The target, a YgiT-type zinc finger protein from Gemmatimonadota: MADEREDRLVQSLVTYSVEYGGQIVFVENVPARVDPETGERFYSPETVEQIQSIVWSGRQPDRMAQTPVFQFAA

The starting binder, a nanobody: QVQLQESGGGLVQPGGSLRLSCAASGFTIFIQAVGWFRQAPGKEREFVAASNLRGGRTNYADSVKGRFTISTDNAKNTVYLQMNSLNSGDTAVYYCAAALDGKGGFRSERGYVYWGQGTQVTVSS

A model of the two together, with the target as the first chain:
Amino acid sequence: MADEREDRLVQSLVTYSVEYGGQIVFVENVPARVDPETGERFYSPETVEQIQSIVWSGRQPDRMAQTPVFQFAA
Amino acid sequence: QVQLQESGGGLVQPGGSLRLSCAASGFTIFIQAVGWFRQAPGKEREFVAASNLRGGRTNYADSVKGRFTISTDNAKNTVYLQMNSLNSGDTAVYYCAAALDGKGGFRSERGYVYWGQGTQVTVSS
């Protein structure tokens, strides 16, 4: 029987990010269970392996993203 | 594949201090949060402290707040737990754990995918 915490988790598709090779890499549409109260994400072991395989694969990304960069100056 | 190794456990008197270390190796780029958990004999494993390595946020169990401090040395891929004012209720095996995603709360052990083998802390007079 699942505990109370598992009963409130919501299955969702999320964007995972990680710093790799001096840049931020995104993996979109990752299945996760999400706690709607805390925002905590839980991944199955299979999903974890897939994320790591995608990031480590060296394959061409599906697209490149741009992100703003600010200097810390008063 | 990430490996975690705890060290620094041992026997200490009540009121004493210990510093635990957790050294990470392997694919450490996937470590975005770290946590310390403990398990006393006959009890379930419980949350102690966590640090979000991407945002610098820390979180502590109420029973250790003000006495324990989590910190990191990114150059050494090492996480520390400074434990002060120890009492008999702190006797446990302490586990280091790592999470692949730093978003959300860090108190649930189910969010941690990599675990060390544990180090024993014993507080006795």

The site combined target strands bearing Y16 to Y20 and G39 to F42, the loop residue Y43, and a helix running from P45 to W56. The binder's CDR1 loop lay against target Y20 and the end of that helix, while CDR3 covered target Y16 and R41 to Y43. Numbering is sequential along each chain. All structures were computer models, and all effects on binding were predicted from them rather than measured.

In the first trial, the L100I change was predicted to help binding. Both isomers hydrogen-bonded through their backbone to target Y16 and rested against Y16, Y43 and V48. Isoleucine gave up target Q52, while binder F30 gained target V18. Branching nearer the backbone may have suited this largely hydrophobic patch. The variant became the baseline, the best design so far.

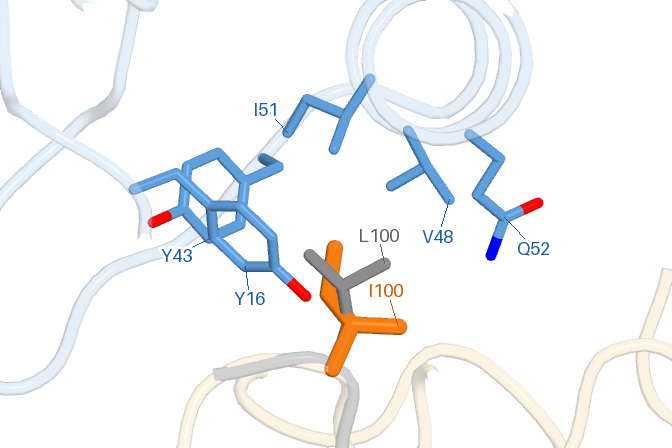
L100I beside target Y16, Y43 and V48, with the old side chain gray, the new one orange and target residues blue. Dashes in these pictures mark polar contacts in a single prediction; the discussion ignores those that don't recur across predictions.

The I100F+D101F variant was predicted to associate far less readily than the baseline and was dropped. Binder D101 had formed a salt bridge with target R41 and a hydrogen bond to Y43, neither of which a phenyl ring can supply. The variant could not be placed reliably, and the effects of the mutations could not be separated.

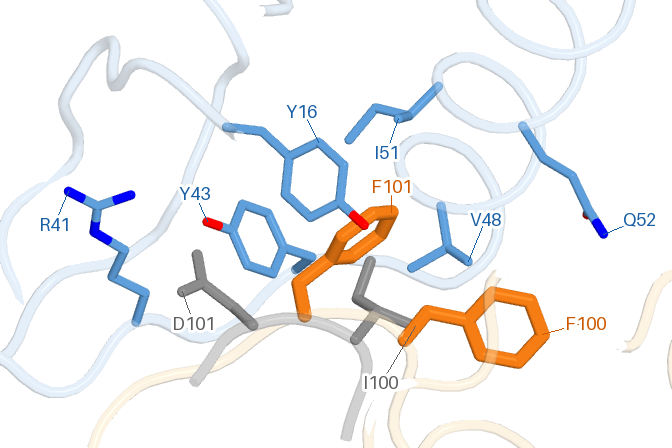
I100F+D101F among target Y16, R41, Y43 and V48.

What S108N+Y114K did to predicted binding was reduce it. The asparagine sat closer to target F42 than serine had, but the lysine lost tyrosine's hydrogen bond to target Q52, and binder K103 drew away from target R41. Those losses probably outweighed the gain, and neither mutation was kept.

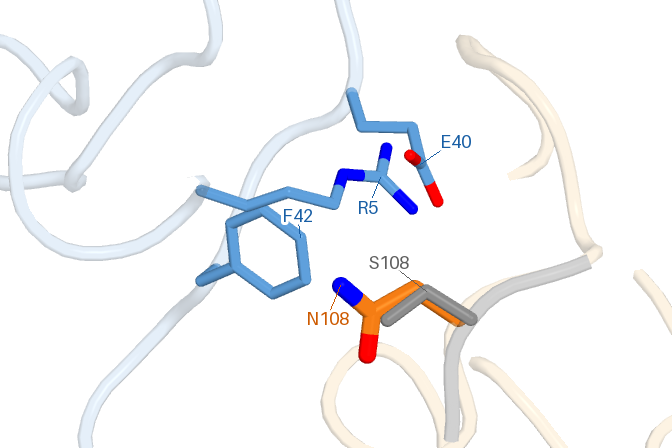
S108N near target R5, E40 and F42.

Owing to R110S, the modelled complex weakened greatly, so arginine stayed. Serine still met target F42, and binder V113 gained target V48, but the salt bridge to target E6 and the contact with R5 disappeared. A small side chain seemed insufficient here, even though it removed a positive charge from beside target R5.

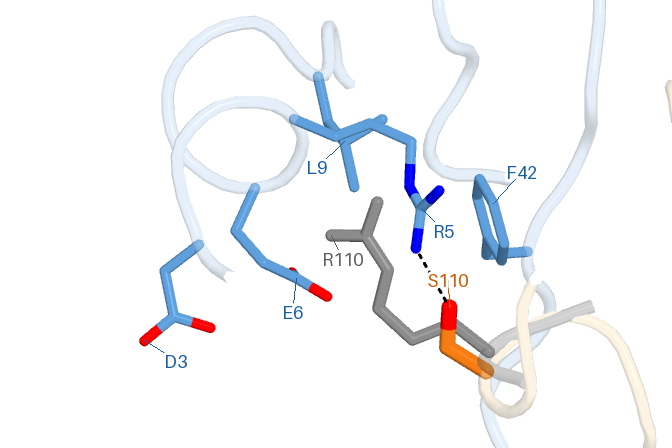
R110S with target R5, E6 and F42.

The F27M+G104V+E109P change was predicted to help binding and gave the new baseline. Methionine preserved phenylalanine's contact with target W56, valine reached target Y43 where glycine had only grazed T38 and E40, and position 109 remained without a steady partner. Binder K103 gained a backbone hydrogen bond with target R41, binder F30 gained target W56, and binder I100 exchanged target Y43 for I51. Valine and proline may have stiffened CDR3 favorably, but no single mutation could be credited.

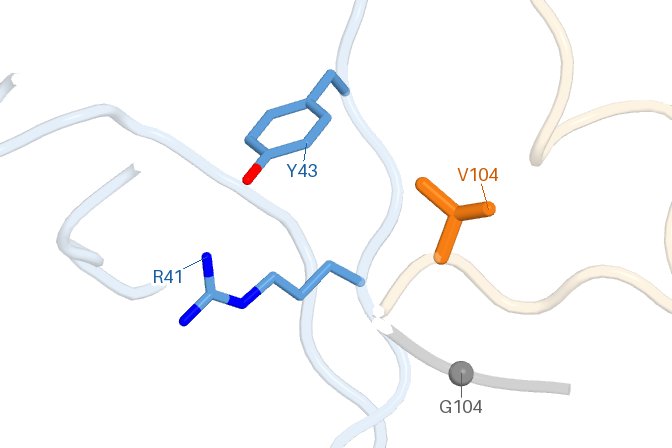
G104V beside target R41 and Y43, with the old binder laid onto the new pose.

The V113L variant was expected to associate far less readily than the baseline and was discarded. Valine had rested on target V48, whereas leucine yielded no dependable arrangement. The space against the helix may have been too shallow for a longer side chain.

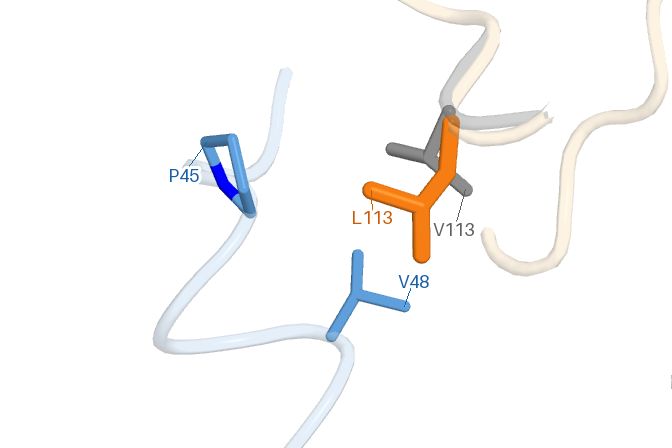
V113L near target P45 and V48, laid onto the earlier design's pose.

The effect of I100M+Y114R on predicted binding was a steep reduction. Methionine retained the backbone hydrogen bond but lost isoleucine's packing against target Y16, V48 and I51, and arginine did not replace tyrosine's bond to target Q52. A backbone bond between binder G105 and target R41 also vanished. The flexible side chains apparently fitted less well, and the baseline stood.

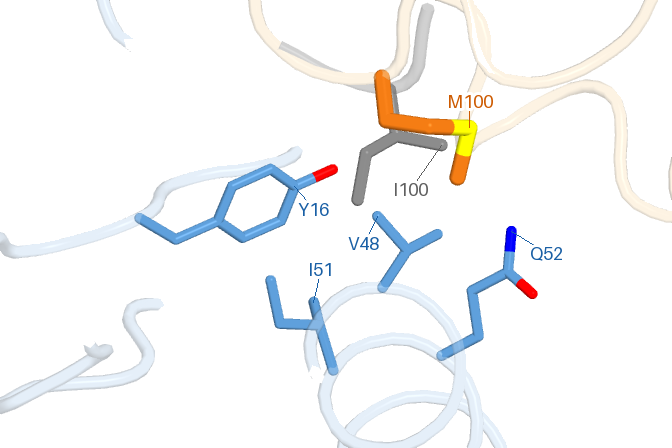
I100M among target Y16, V48, I51 and Q52.

With R54K, the modelled complex stayed about as stable as before. This CDR2 arginine had hydrogen-bonded to the backbone of target S17, while lysine merely brushed E19. The bond therefore seemed to contribute little. The mutation was not adopted in this trial.

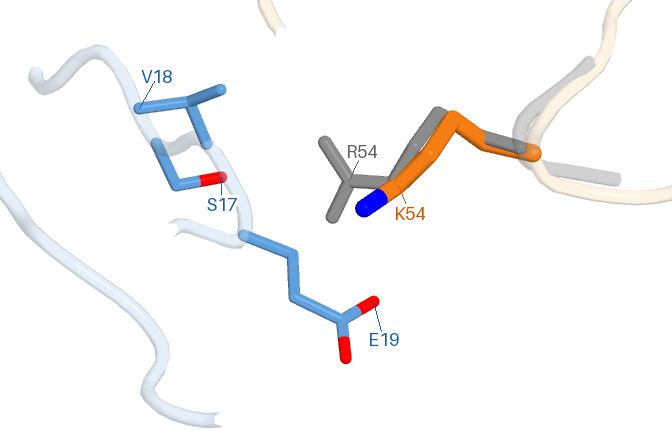
R54K alongside target S17, V18 and E19.

The R54K+R110Y change was predicted to help binding, and both mutations entered the baseline. Lysine behaved as it had alone, when it was neutral, which pointed to R110Y as the source of the gain. Tyrosine gave up the salt bridge to target E6 and only skimmed F42, so direct contacts did not explain the result. Perhaps it relieved repulsion from target R33 while retaining bulk that serine had lacked.

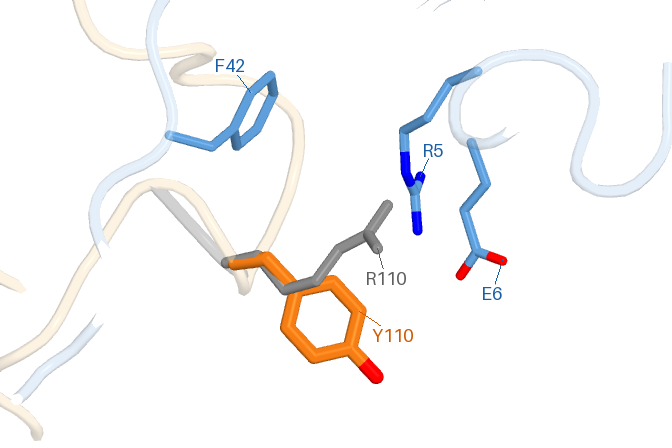
R110Y with target R5, E6 and F42.

The F30E variant was predicted to associate far less readily than the baseline, and its position on the target was uncertain. Phenylalanine had nestled among target V18, Q52, V55 and W56. Burying a carboxylate on that mostly nonpolar surface would probably cost hydration with no opposite charge to compensate. Phenylalanine was retained.

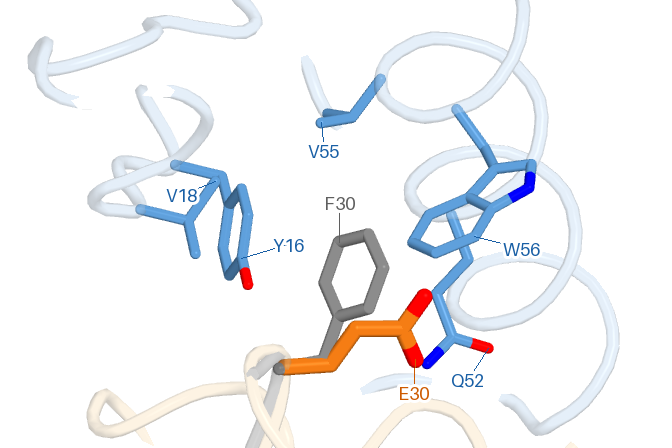
F30E among target V18, Q52, V55 and W56, laid onto the earlier design's pose.

What R57I did to predicted binding was essentially nothing. Neither side chain engaged the target steadily, and a new contact between binder V113 and target P45 brought no evident benefit. The baseline was unchanged.

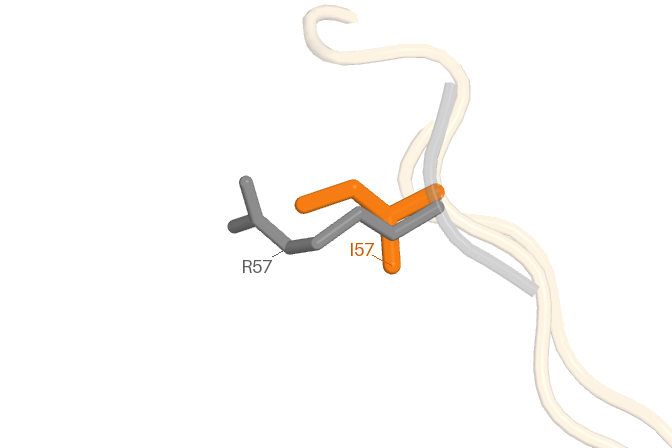
R57I, with no target residue close enough to be drawn.

Owing to K103Y+G105Y, the modelled complex weakened sharply, and the pair was set aside. Position 103 kept its backbone bond and packing with target R41 while shedding a like charge. Position 105, however, traded its backbone bond with target R41 for one to E40 and leaned on R5 and E40. Binder V104, S108 and I100 lost target Y43, F42 and I51, respectively, suggesting that the added bulk had displaced the loop.

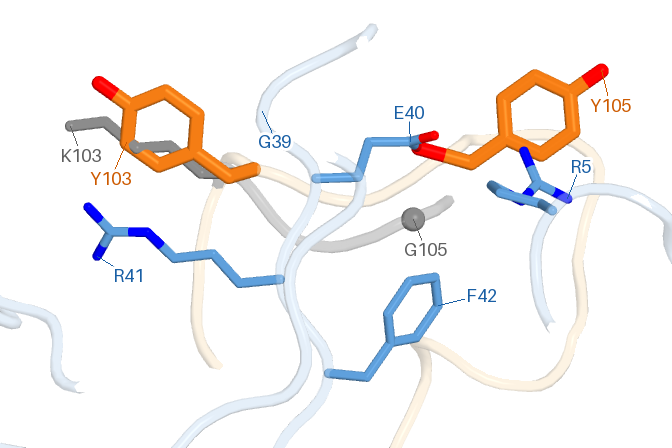
K103Y+G105Y beside target R5, E40 and R41.

The D101W change was predicted to hurt binding severely and was not kept. No trustworthy pose emerged. Aspartate had fitted against target Y16 and Y43, bonding to Y43 and pairing with R41. Consistent with the earlier trial containing D101F, this niche appeared to favor a small acid over a large ring.

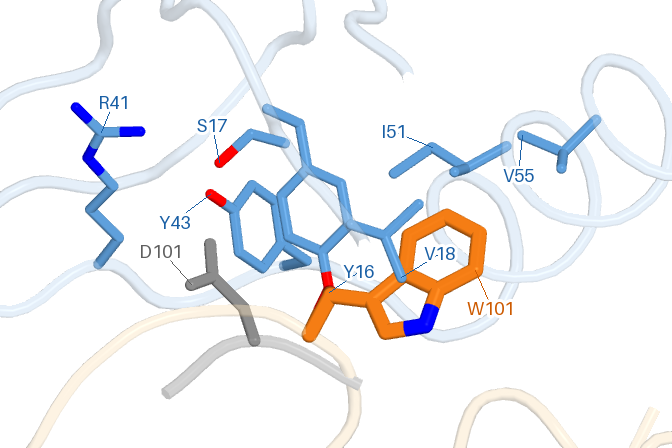
D101W among target Y16, R41 and Y43.

The I29S+Y110R+G111A variant was expected to associate far less readily than the baseline, which remained in place. Arginine restored the salt bridge to target E6, and alanine moved against target F42. Serine, though, surrendered isoleucine's packing with target Y20 and W56, while binder F30 lost target W56 and binder G105 lost its bond to target R41. Reduced hydrophobic cover from CDR1 plausibly contributed, as may the reversal at position 110.

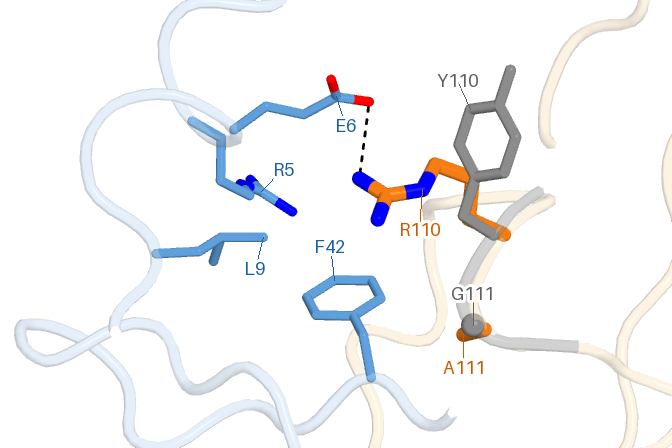
Y110R+G111A near target R5, E6 and F42.

The effect of I100F+V104G was to reduce predicted binding greatly, and both mutations were dropped. Phenylalanine added target Y43 and Q52 to isoleucine's contacts, but glycine gave up valine's hold on Y43. Binder K103 and G105 lost their backbone bonds to target R41, and binder F30 left target W56. Broader contact at one position apparently could not offset a disturbed loop.

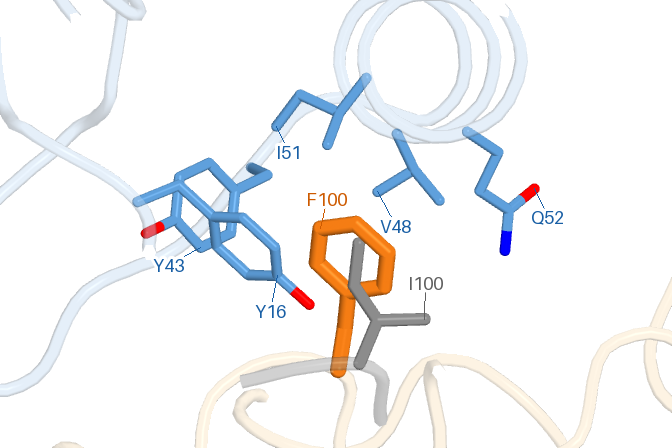
I100F among target Y16, Y43, V48, I51 and Q52.

Owing to A33I, the modelled complex strengthened, and the variant became the baseline. Neither alanine nor isoleucine at this CDR1 position made steady contact with the target. Binder V113 gained target P45, but it had also done so in the neutral R57I trial, leaving the improvement unexplained by contacts. The larger side chain may have supported the binding loops from within.

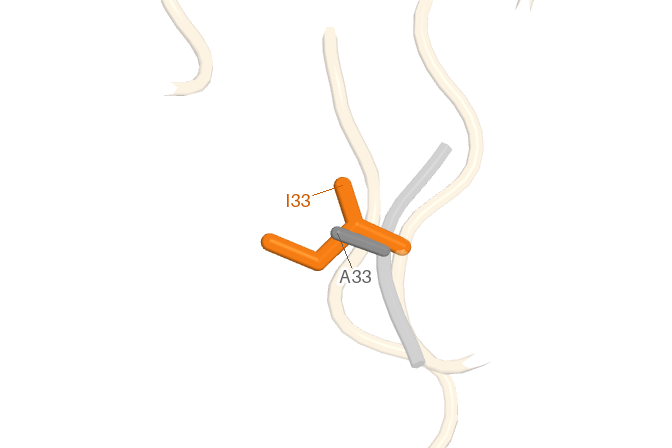
A33I, with no target residue near enough to be shown.

The S108F+Y114S change was predicted to hurt binding and was discarded. Phenylalanine added target R5 to the existing F42 contact, while serine lost tyrosine's packing with target V48 and Q52 and its hydrogen bond to Q52. Binder I29 gained target W56, but binder M27 and I100 lost target Q52, and binder V113 lost target P45. Every replacement of binder Y114 had accompanied a decline, although none was tested alone.

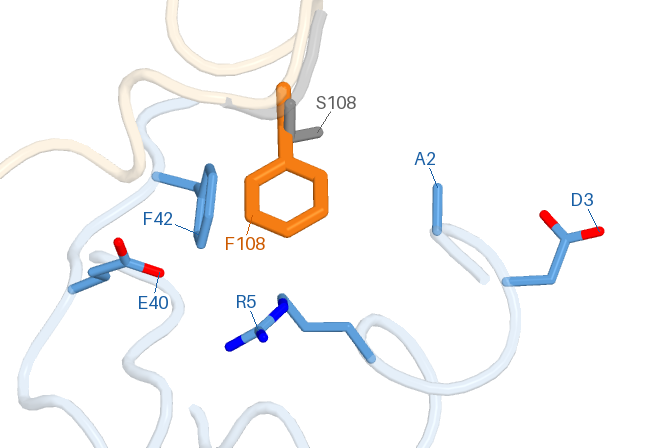
S108F near target R5, E40 and F42.

The M27F+I100L+Y110R variant was predicted to associate far less readily than the baseline and was not adopted. Each mutation restored a starting residue and narrowed its contacts: phenylalanine lost target Q52, leucine lost target I51 and Q52, and arginine lost target M1 without recovering the E6 salt bridge. Their individual shares in the decline remained unknown.

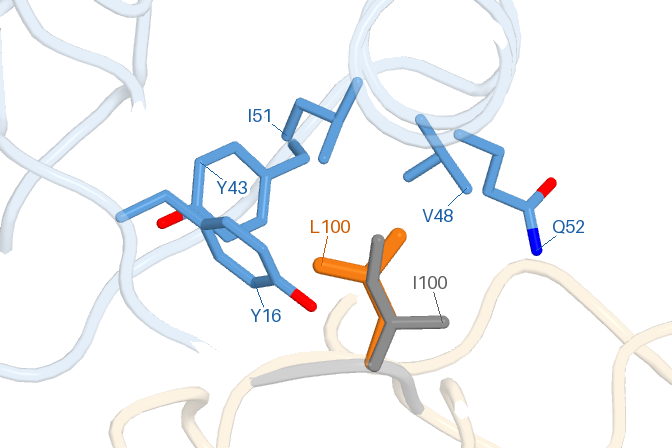
I100L among target Y16, V48, I51 and Q52.

The best design overall carried F27M+A33I+R54K+L100I+G104V+E109P+R110Y and was predicted to bind far better than the starting nanobody, with a confidently modelled interface.

Its sequence: QVQLQESGGGLVQPGGSLRLSCAASGMTIFIQIVGWFRQAPGKEREFVAASNLKGGRTNYADSVKGRFTISTDNAKNTVYLQMNSLNSGDTAVYYCAAAIDGKVGFRSPYGYVYWGQGTQVTVSS

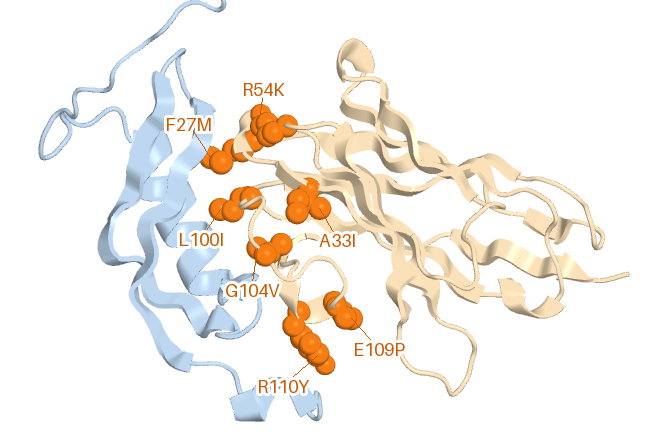
The whole final complex, with the target pale blue, the binder pale orange and side chains that differ from the start as orange spheres.

Against this target, the predictions favored hydrophobic cover around a few well-placed polar bonds. In CDR1, that meant an aromatic F30 against target V18, V55 and W56, flanked by nonpolar residues at 27 and 29, with isoleucine at 33 away from the interface. In CDR3, it meant a β-branched I100 against target Y16, V48 and I51, a small acidic D101 between target R41 and Y43, and a backbone at 103 and 105 able to pair with target R41. Valines at 104 and 113 covered target Y43 and V48, respectively, while tyrosines at 110 and 114 met target F42 and Q52.

The predictions disfavored an acid at binder position 30, a ring at 101, serine at 110 and a longer side chain at 113. On the less direct evidence of combined mutations, they also argued against phenylalanine or methionine at 100, bulky rings at 103 and 105, and the loss of Y114.